Side-chain replacements in a minibinder against a Lutibacter lipid-binding protein

The starting design is a 68-residue minibinder that finds no convincing seat on its target, a lipid-binding protein from Lutibacter. All structures and all gains or losses in binding described here are computed, and none has been checked by experiment.

Target, possibly one domain of the protein: MKYIKLLILGLLLVTACSPNEGYEDYPVEKLSLSEVASDWWVIALEPDGVTPAFGGDYVLVTTYNTGDNDGKTMFIDDHQNFFEFKTKIDVNLSDKTFTGKDNVELYYDGEILLSNGSITKSSYITTSGTAMDEIYFEAEFDWYAGTTFIFKGHKRSGFLQDENPNY

Starting binder: SEEMILRIKPKNYEGLSEEEIREQVRRYVRKIVKLEYGKPLDFEFEITEEPEVEDGYLVVDVRVRLLN

A model of the two together, with the target as the first chain:
Amino acid sequence: MKYIKLLILGLLLVTACSPNEGYEDYPVEKLSLSEVASDWWVIALEPDGVTPAFGGDYVLVTTYNTGDNDGKTMFIDDHQNFFEFKTKIDVNLSDKTFTGKDNVELYYDGEILLSNGSITKSSYITTSGTAMDEIYFEAEFDWYAGTTFIFKGHKRSGFLQDENPNY
Amino acid sequence: SEEMILRIKPKNYEGLSEEEIREQVRRYVRKIVKLEYGKPLDFEFEITEEPEVEDGYLVVDVRVRLLN
């Protein structure tokens, strides 16, 4: 009797540390492209994954629905800033990975080989101290063939401190 | 002036005239200059050696001079 109550109390203390149940309730299947549709601040890195490419400025990139309504196809688009690319990606919503769909660069009818894309929940701490989703992908551009650049960044937080980041 | 080496994929040089290839080179230089300086700048360029194909890429040696 006495030991059973102590075990129950101990189990309750352990289970009382389950405030994360709300995070597991996100519906994966619900218009699920909305979880990966965002603005992102990204930096281009050399293939070593650490050396900034082209001066190391963060640029704004947007992922958004193509209107195909297939639950997996999106655009990734820098709005003709810096790199000037727009291309279709295939998104796997179950693990939030993505790759180039047809490798067509749409602004110049060119080629972009986009690969190893991923989005990781709340894994990037911004300047304001906010935990934002992280984006990662790799791209080789037809105008810079032979080099696969690494792109890393975070979801746009909307805080002024996090705009135009220079980490 | 700045020197650079461009590598152009078959899609972007095969079947093109010398003048069309020069326009592709100008497009590539424009993007690289924009990226290096954070803004579009006017430039001239010279192809300093005869372009050669290496591992499928057309390799182009370019000298770039920025204009005011």

Each mutant is compared with the parent, meaning the best design up to that point.

The mutant R7D+Y28S+K31Y is predicted to bind far better and becomes the parent. The binder now has a defined pose. On its first strand, Asp7 makes a main-chain hydrogen bond with the target's Ala145. On its helix, Ser28 hydrogen-bonds to the backbone of target Trp143, and Tyr31 rests against target Phe83, Glu84 and Trp143. The replacements arrive together, so none can take the credit alone.

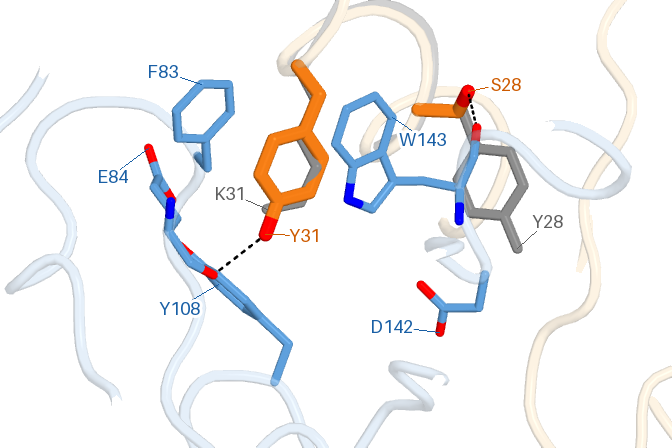
K31Y and Y28S near target Phe83, Glu84, Tyr108 and Trp143, with old side chains gray, new ones orange and target residues blue. Here and below, any dashes link polar atoms that lie close in one sampled model; the description keeps to bonds found in a majority of the models.

With I32G, computed binding drops sharply. The binder's helical Ile32 lies against target Tyr144, and with glycine there the pose becomes uncertain. Glycine removes a hydrophobic contact and favors helices poorly, and either could contribute.

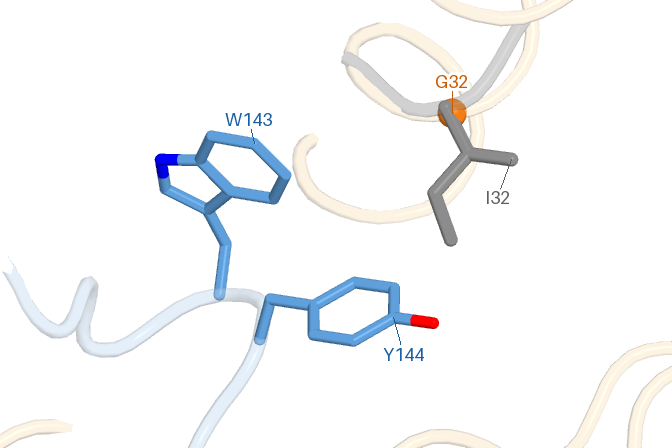
I32G laid onto the parent's pose, beside target Trp143 and Tyr144.

D7R+P10D+Y57F is predicted to bind much worse, with no reliable pose. In the parent, Asp7 pairs with target Ala145, the loop residue Pro10 grazes target Asp142, and Tyr57, on the fourth strand, covers target Ala145 and Gly146. An aspartate near Asp142 could be repelled, but its effect cannot be separated from the others.

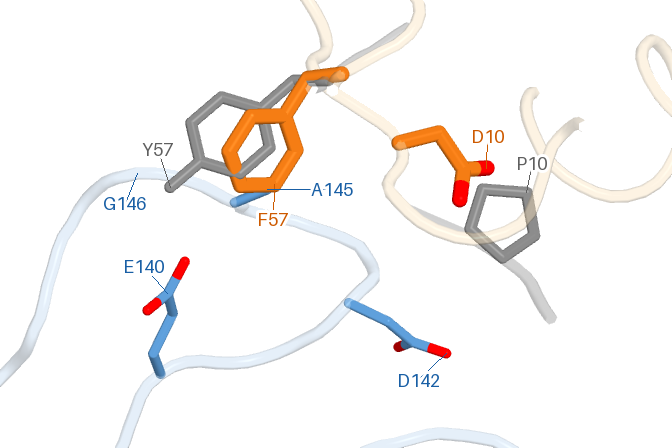
Y57F and P10D laid onto the parent's pose, with target Glu140, Asp142, Ala145 and Gly146.

D7M improves predicted binding and is carried forward. Methionine keeps the aspartate's backbone bond and packing with target Ala145. Elsewhere, binder Lys9 settles against target Glu111, while binder Arg27 leaves target Tyr108. Shedding a negative charge near an acidic surface may help, though the contacts at position 7 show no difference.

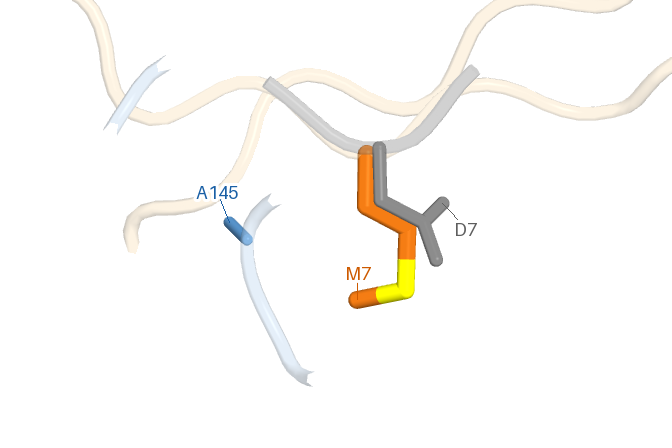
D7M next to target Ala145.

Computed binding goes down with E36N. The binder's helical Glu36 only brushes target Phe54, and asparagine makes no lasting contact. Farther off, binder Asn12 gains a hydrogen bond to target Asp142, but Met7 loses its hold on target Ala145. The local contacts do not explain that distant change.

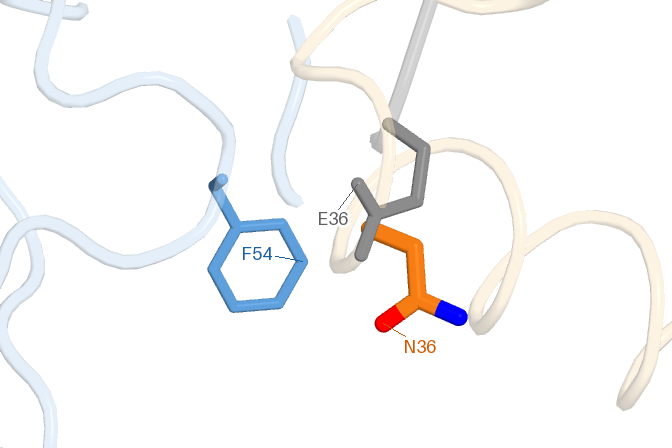
E36N beside target Phe54.

Y31K, which restores the original lysine, is predicted to bind better and gives the new parent. Tyr31 touches target Glu84, Tyr108 and Trp143; lysine keeps the aromatic partners, and binder Ile32 now reaches target Phe54, although the salt bridge from binder Arg27 to target Asp142 goes. Lysine plausibly suits this spot because its aliphatic stem can lie along rings while its charge complements the acidic surroundings.

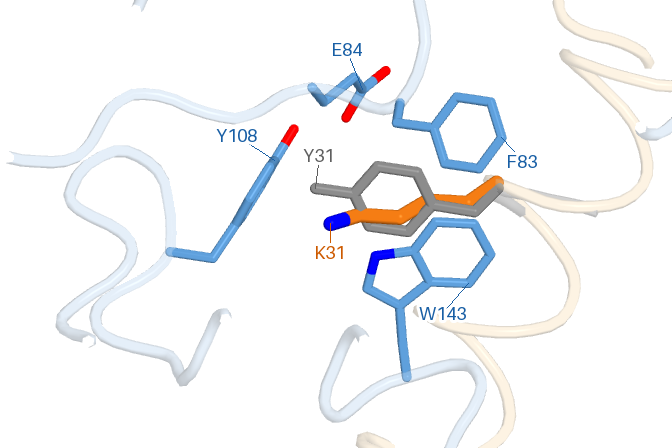
Y31K with the old binder laid onto the new pose, among target Phe83, Glu84, Tyr108 and Trp143.

Predicted binding is reduced by M7L. Leucine still touches target Ala145, but the pose shifts, and the backbone bonds from binder position 7 to Ala145 and from binder Lys9 to target Asp142 both disappear. New salt bridges to target Glu140 and Glu111 apparently do not compensate. Leucine's branched shape may fit less easily here than methionine's flexible chain.

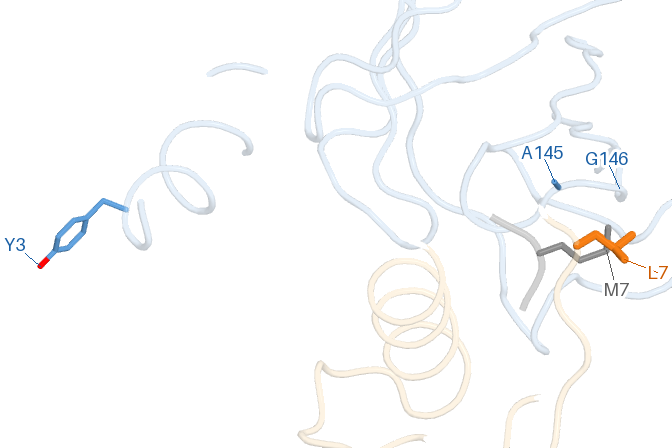
M7L with target Ala145 and Gly146.

For E3F, computed binding falls a long way. Neither residue at this position on the binder's first strand holds a steady contact with the target, yet the pose moves and the same backbone bonds to target Ala145 and Asp142 are lost. The effect seems indirect, and the contacts do not reveal its cause.

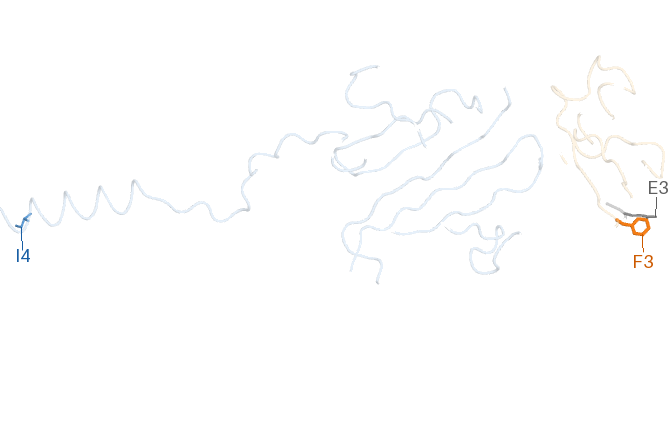
E3F near target Ile4.

The K11A mutant is predicted to bind far worse. Lys11, in a binder loop, packs against target Asp109 and forms a salt bridge with it, whereas alanine reaches nothing. Binder Met7 also lets go of target Ala145, which suggests that the charge pair helps hold the neighboring strand in place.

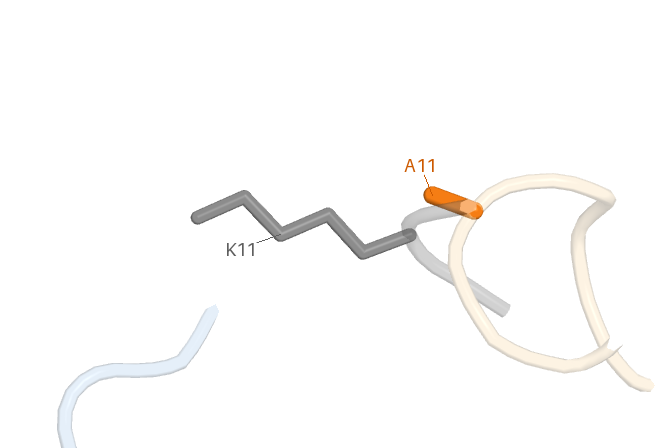
K11A with the old binder laid onto the new pose and no target residue close enough to draw.

L35K greatly reduces predicted binding. From the binder's helix, Leu35 nestles among target Phe54, Phe82, Phe83 and Trp143, and with lysine no dependable pose remains. The likely reason is the cost of burying a charge in an aromatic pocket.

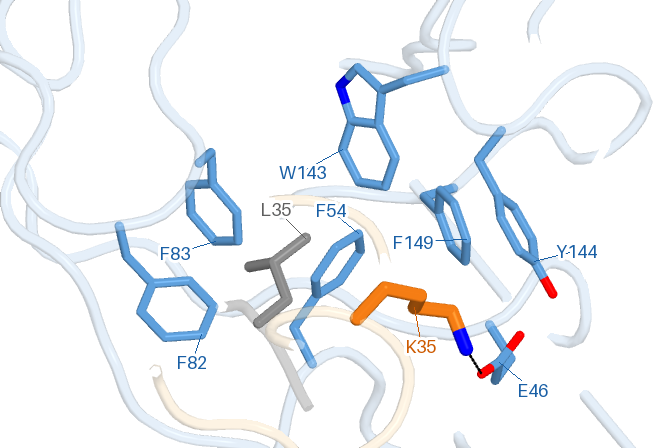
L35K amid target Phe54, Phe82, Phe83 and Trp143.

Computed binding also goes far down for M7R+R30E+L35V, and the pose shifts. Arg7 keeps the backbone bond to target Ala145, and Val35 touches the same rings as leucine, though it may fill the space less well. The clearest loss is on the binder's helix, where Arg30 forms a salt bridge with target Glu84 and a hydrogen bond to target Tyr108. Glutamate does neither and may be repelled, but its share of the damage is unknown.

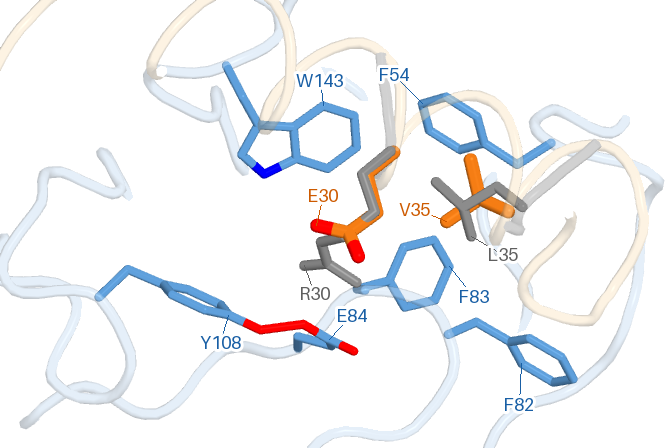
L35V and R30E with target Phe54, Phe82, Phe83, Glu84, Tyr108 and Trp143.

P10I+S28F+L35V leaves predicted binding much reduced. Binder position 10 has no steady contact before or after, and Val35 again keeps leucine's partners. Phe28 packs on target Asp142 and Trp143 but lacks the hydroxyl for serine's hydrogen bond. The binder moves and Met7 comes off target Ala145, perhaps to make room for the ring, though valine could also be responsible.

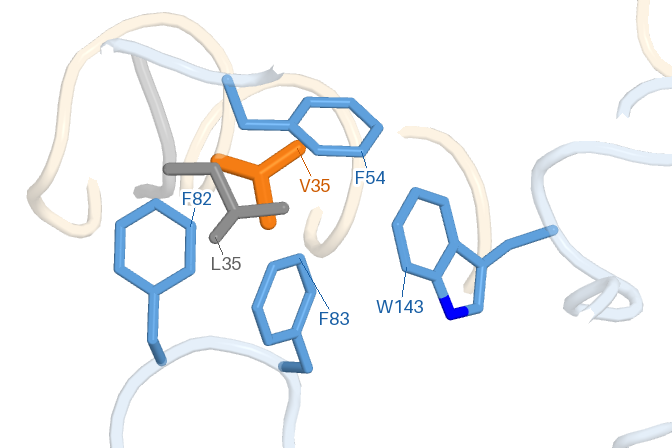
L35V against target Phe54, Phe82, Phe83 and Trp143.

With L6F+I8H+Y37F, the binder is predicted to bind far worse. On its first strand, Phe6 gains a glancing contact with target Trp143, and His8 leans on target Asp142, which Ile8 only skims along with Trp143 and Ala145. Helical position 37 stays clear of the target. Binder Ser28 loses its hydrogen bond and Ile32 leaves target Phe54, possibly because the binder's own packing is disturbed.

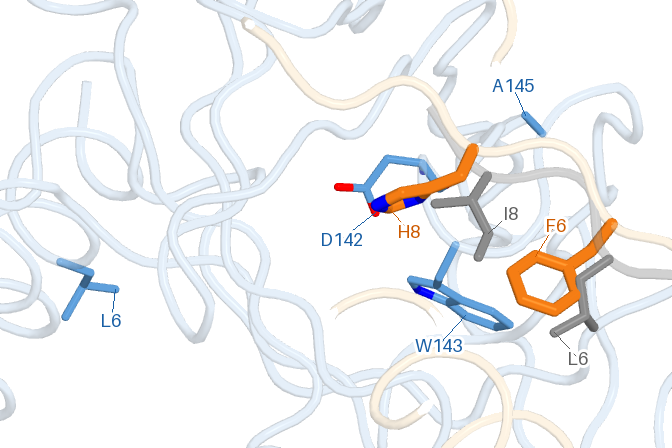
I8H and L6F near target Asp142, Trp143 and Ala145.

K9F lowers computed binding. The binder's loop residue Lys9 forms a salt bridge with target Glu111 and a backbone bond with target Asp142. Phenylalanine spreads over a wider patch, including target Leu113, Glu140 and Phe141, but makes neither bond. The pose shifts, and binder Lys11 parts from target Asp109. Broader packing seems a poor exchange for these polar links.

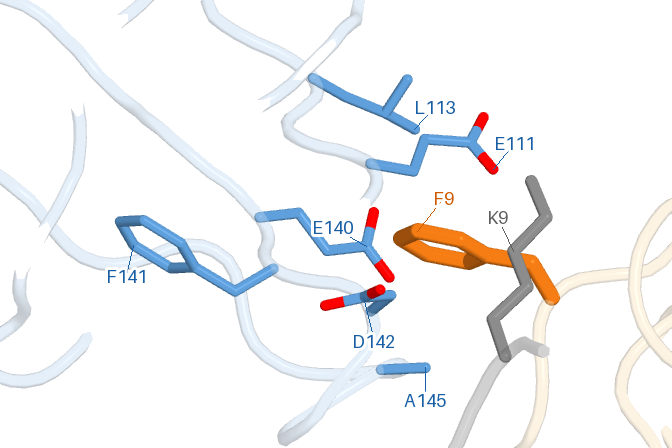
K9F with target Glu111, Leu113, Glu140, Phe141, Asp142 and Ala145.

K9R+K11R+K34L is predicted to bind worse. The arginines keep the lysines' salt bridges, and Arg9 adds one to target Glu140. On the binder's helix, Lys34 hydrogen-bonds to the backbone of target Gln80 and pairs with target Glu84, while leucine makes only faint contact with target Phe82 and Glu84. That makes K34L the likeliest cause, although it is not tested alone.

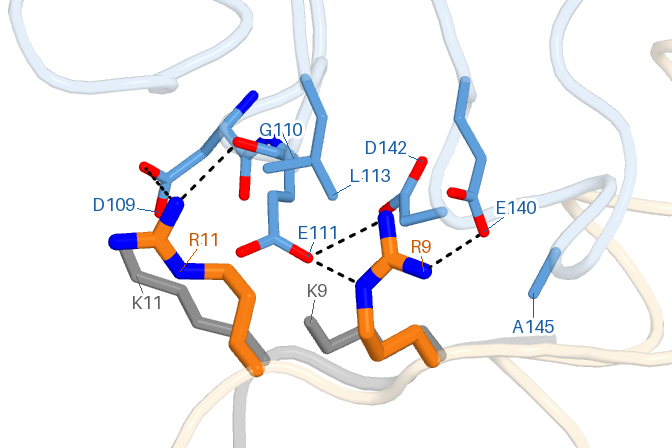
K9R and K11R facing target Asp109, Glu111, Glu140 and Asp142.

Predicted binding falls steeply with S28D+E36M+K39F, and no clear pose emerges. In the parent, Ser28 bonds to the backbone of target Trp143, Glu36 lies against target Phe54, and the loop residue Lys39 has no steady partner. Aspartate would ordinarily be unable to donate a hydrogen bond and would sit near target Asp142, but the other replacements may matter too.

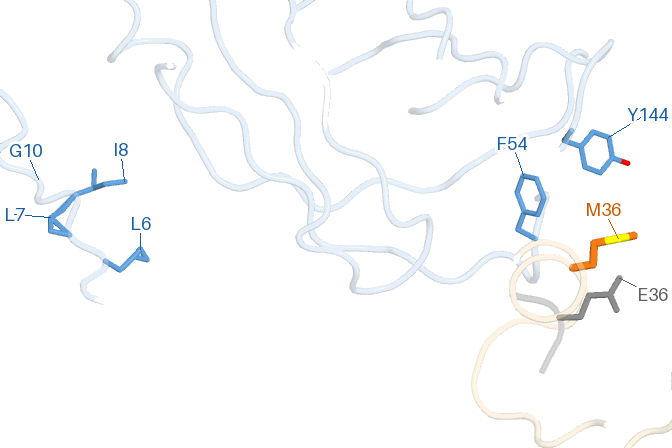
E36M near target Phe54 and Tyr144.

The best design overall is the parent left by Y31K. It differs from the start only by R7M+Y28S, has a confidently modelled interface and is predicted to bind far better.

Final binder: SEEMILMIKPKNYEGLSEEEIREQVRRSVRKIVKLEYGKPLDFEFEITEEPEVEDGYLVVDVRVRLLN

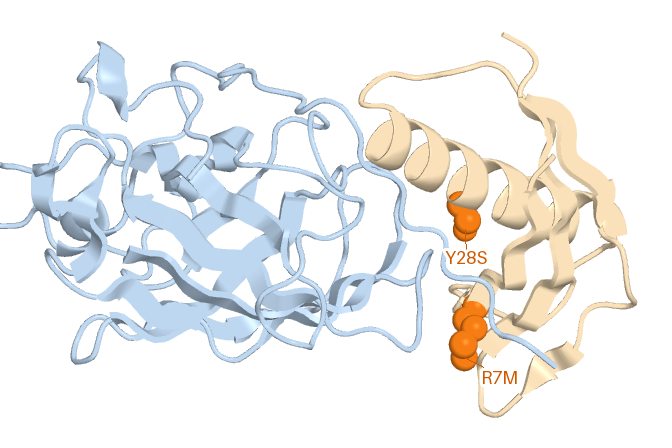
The final complex, with the target pale blue, the binder pale orange and the side chains that differ from the start as orange spheres.

The predictions favor a binder that covers this target's aromatic patch with hydrophobic side chains and meets the surrounding acids with positive ones. On the binder's helix, that means Leu35 among target Phe54, Phe82, Phe83 and Trp143, Ile32 against target Phe54 and Tyr144, and lysine over tyrosine at position 31. Glu36 is preferred to asparagine beside target Phe54. A small hydrogen-bond donor appears to suit binder position 28, and Arg30 and Lys34 pair with target Glu84, though these positions are varied only in combinations.

Along the binder's first strand and loop, the predictions favor methionine at position 7, backbone bonds to target Ala145 and Asp142, and lysines at 9 and 11 facing target Glu111 and Asp109, with binder Tyr57 also resting on Ala145. They argue against a charge at 35, glycine at 32, leucine at 7 and loss of either loop lysine's charge. Even a position outside the interface calls for care, since phenylalanine at binder position 3 displaces the modelled pose.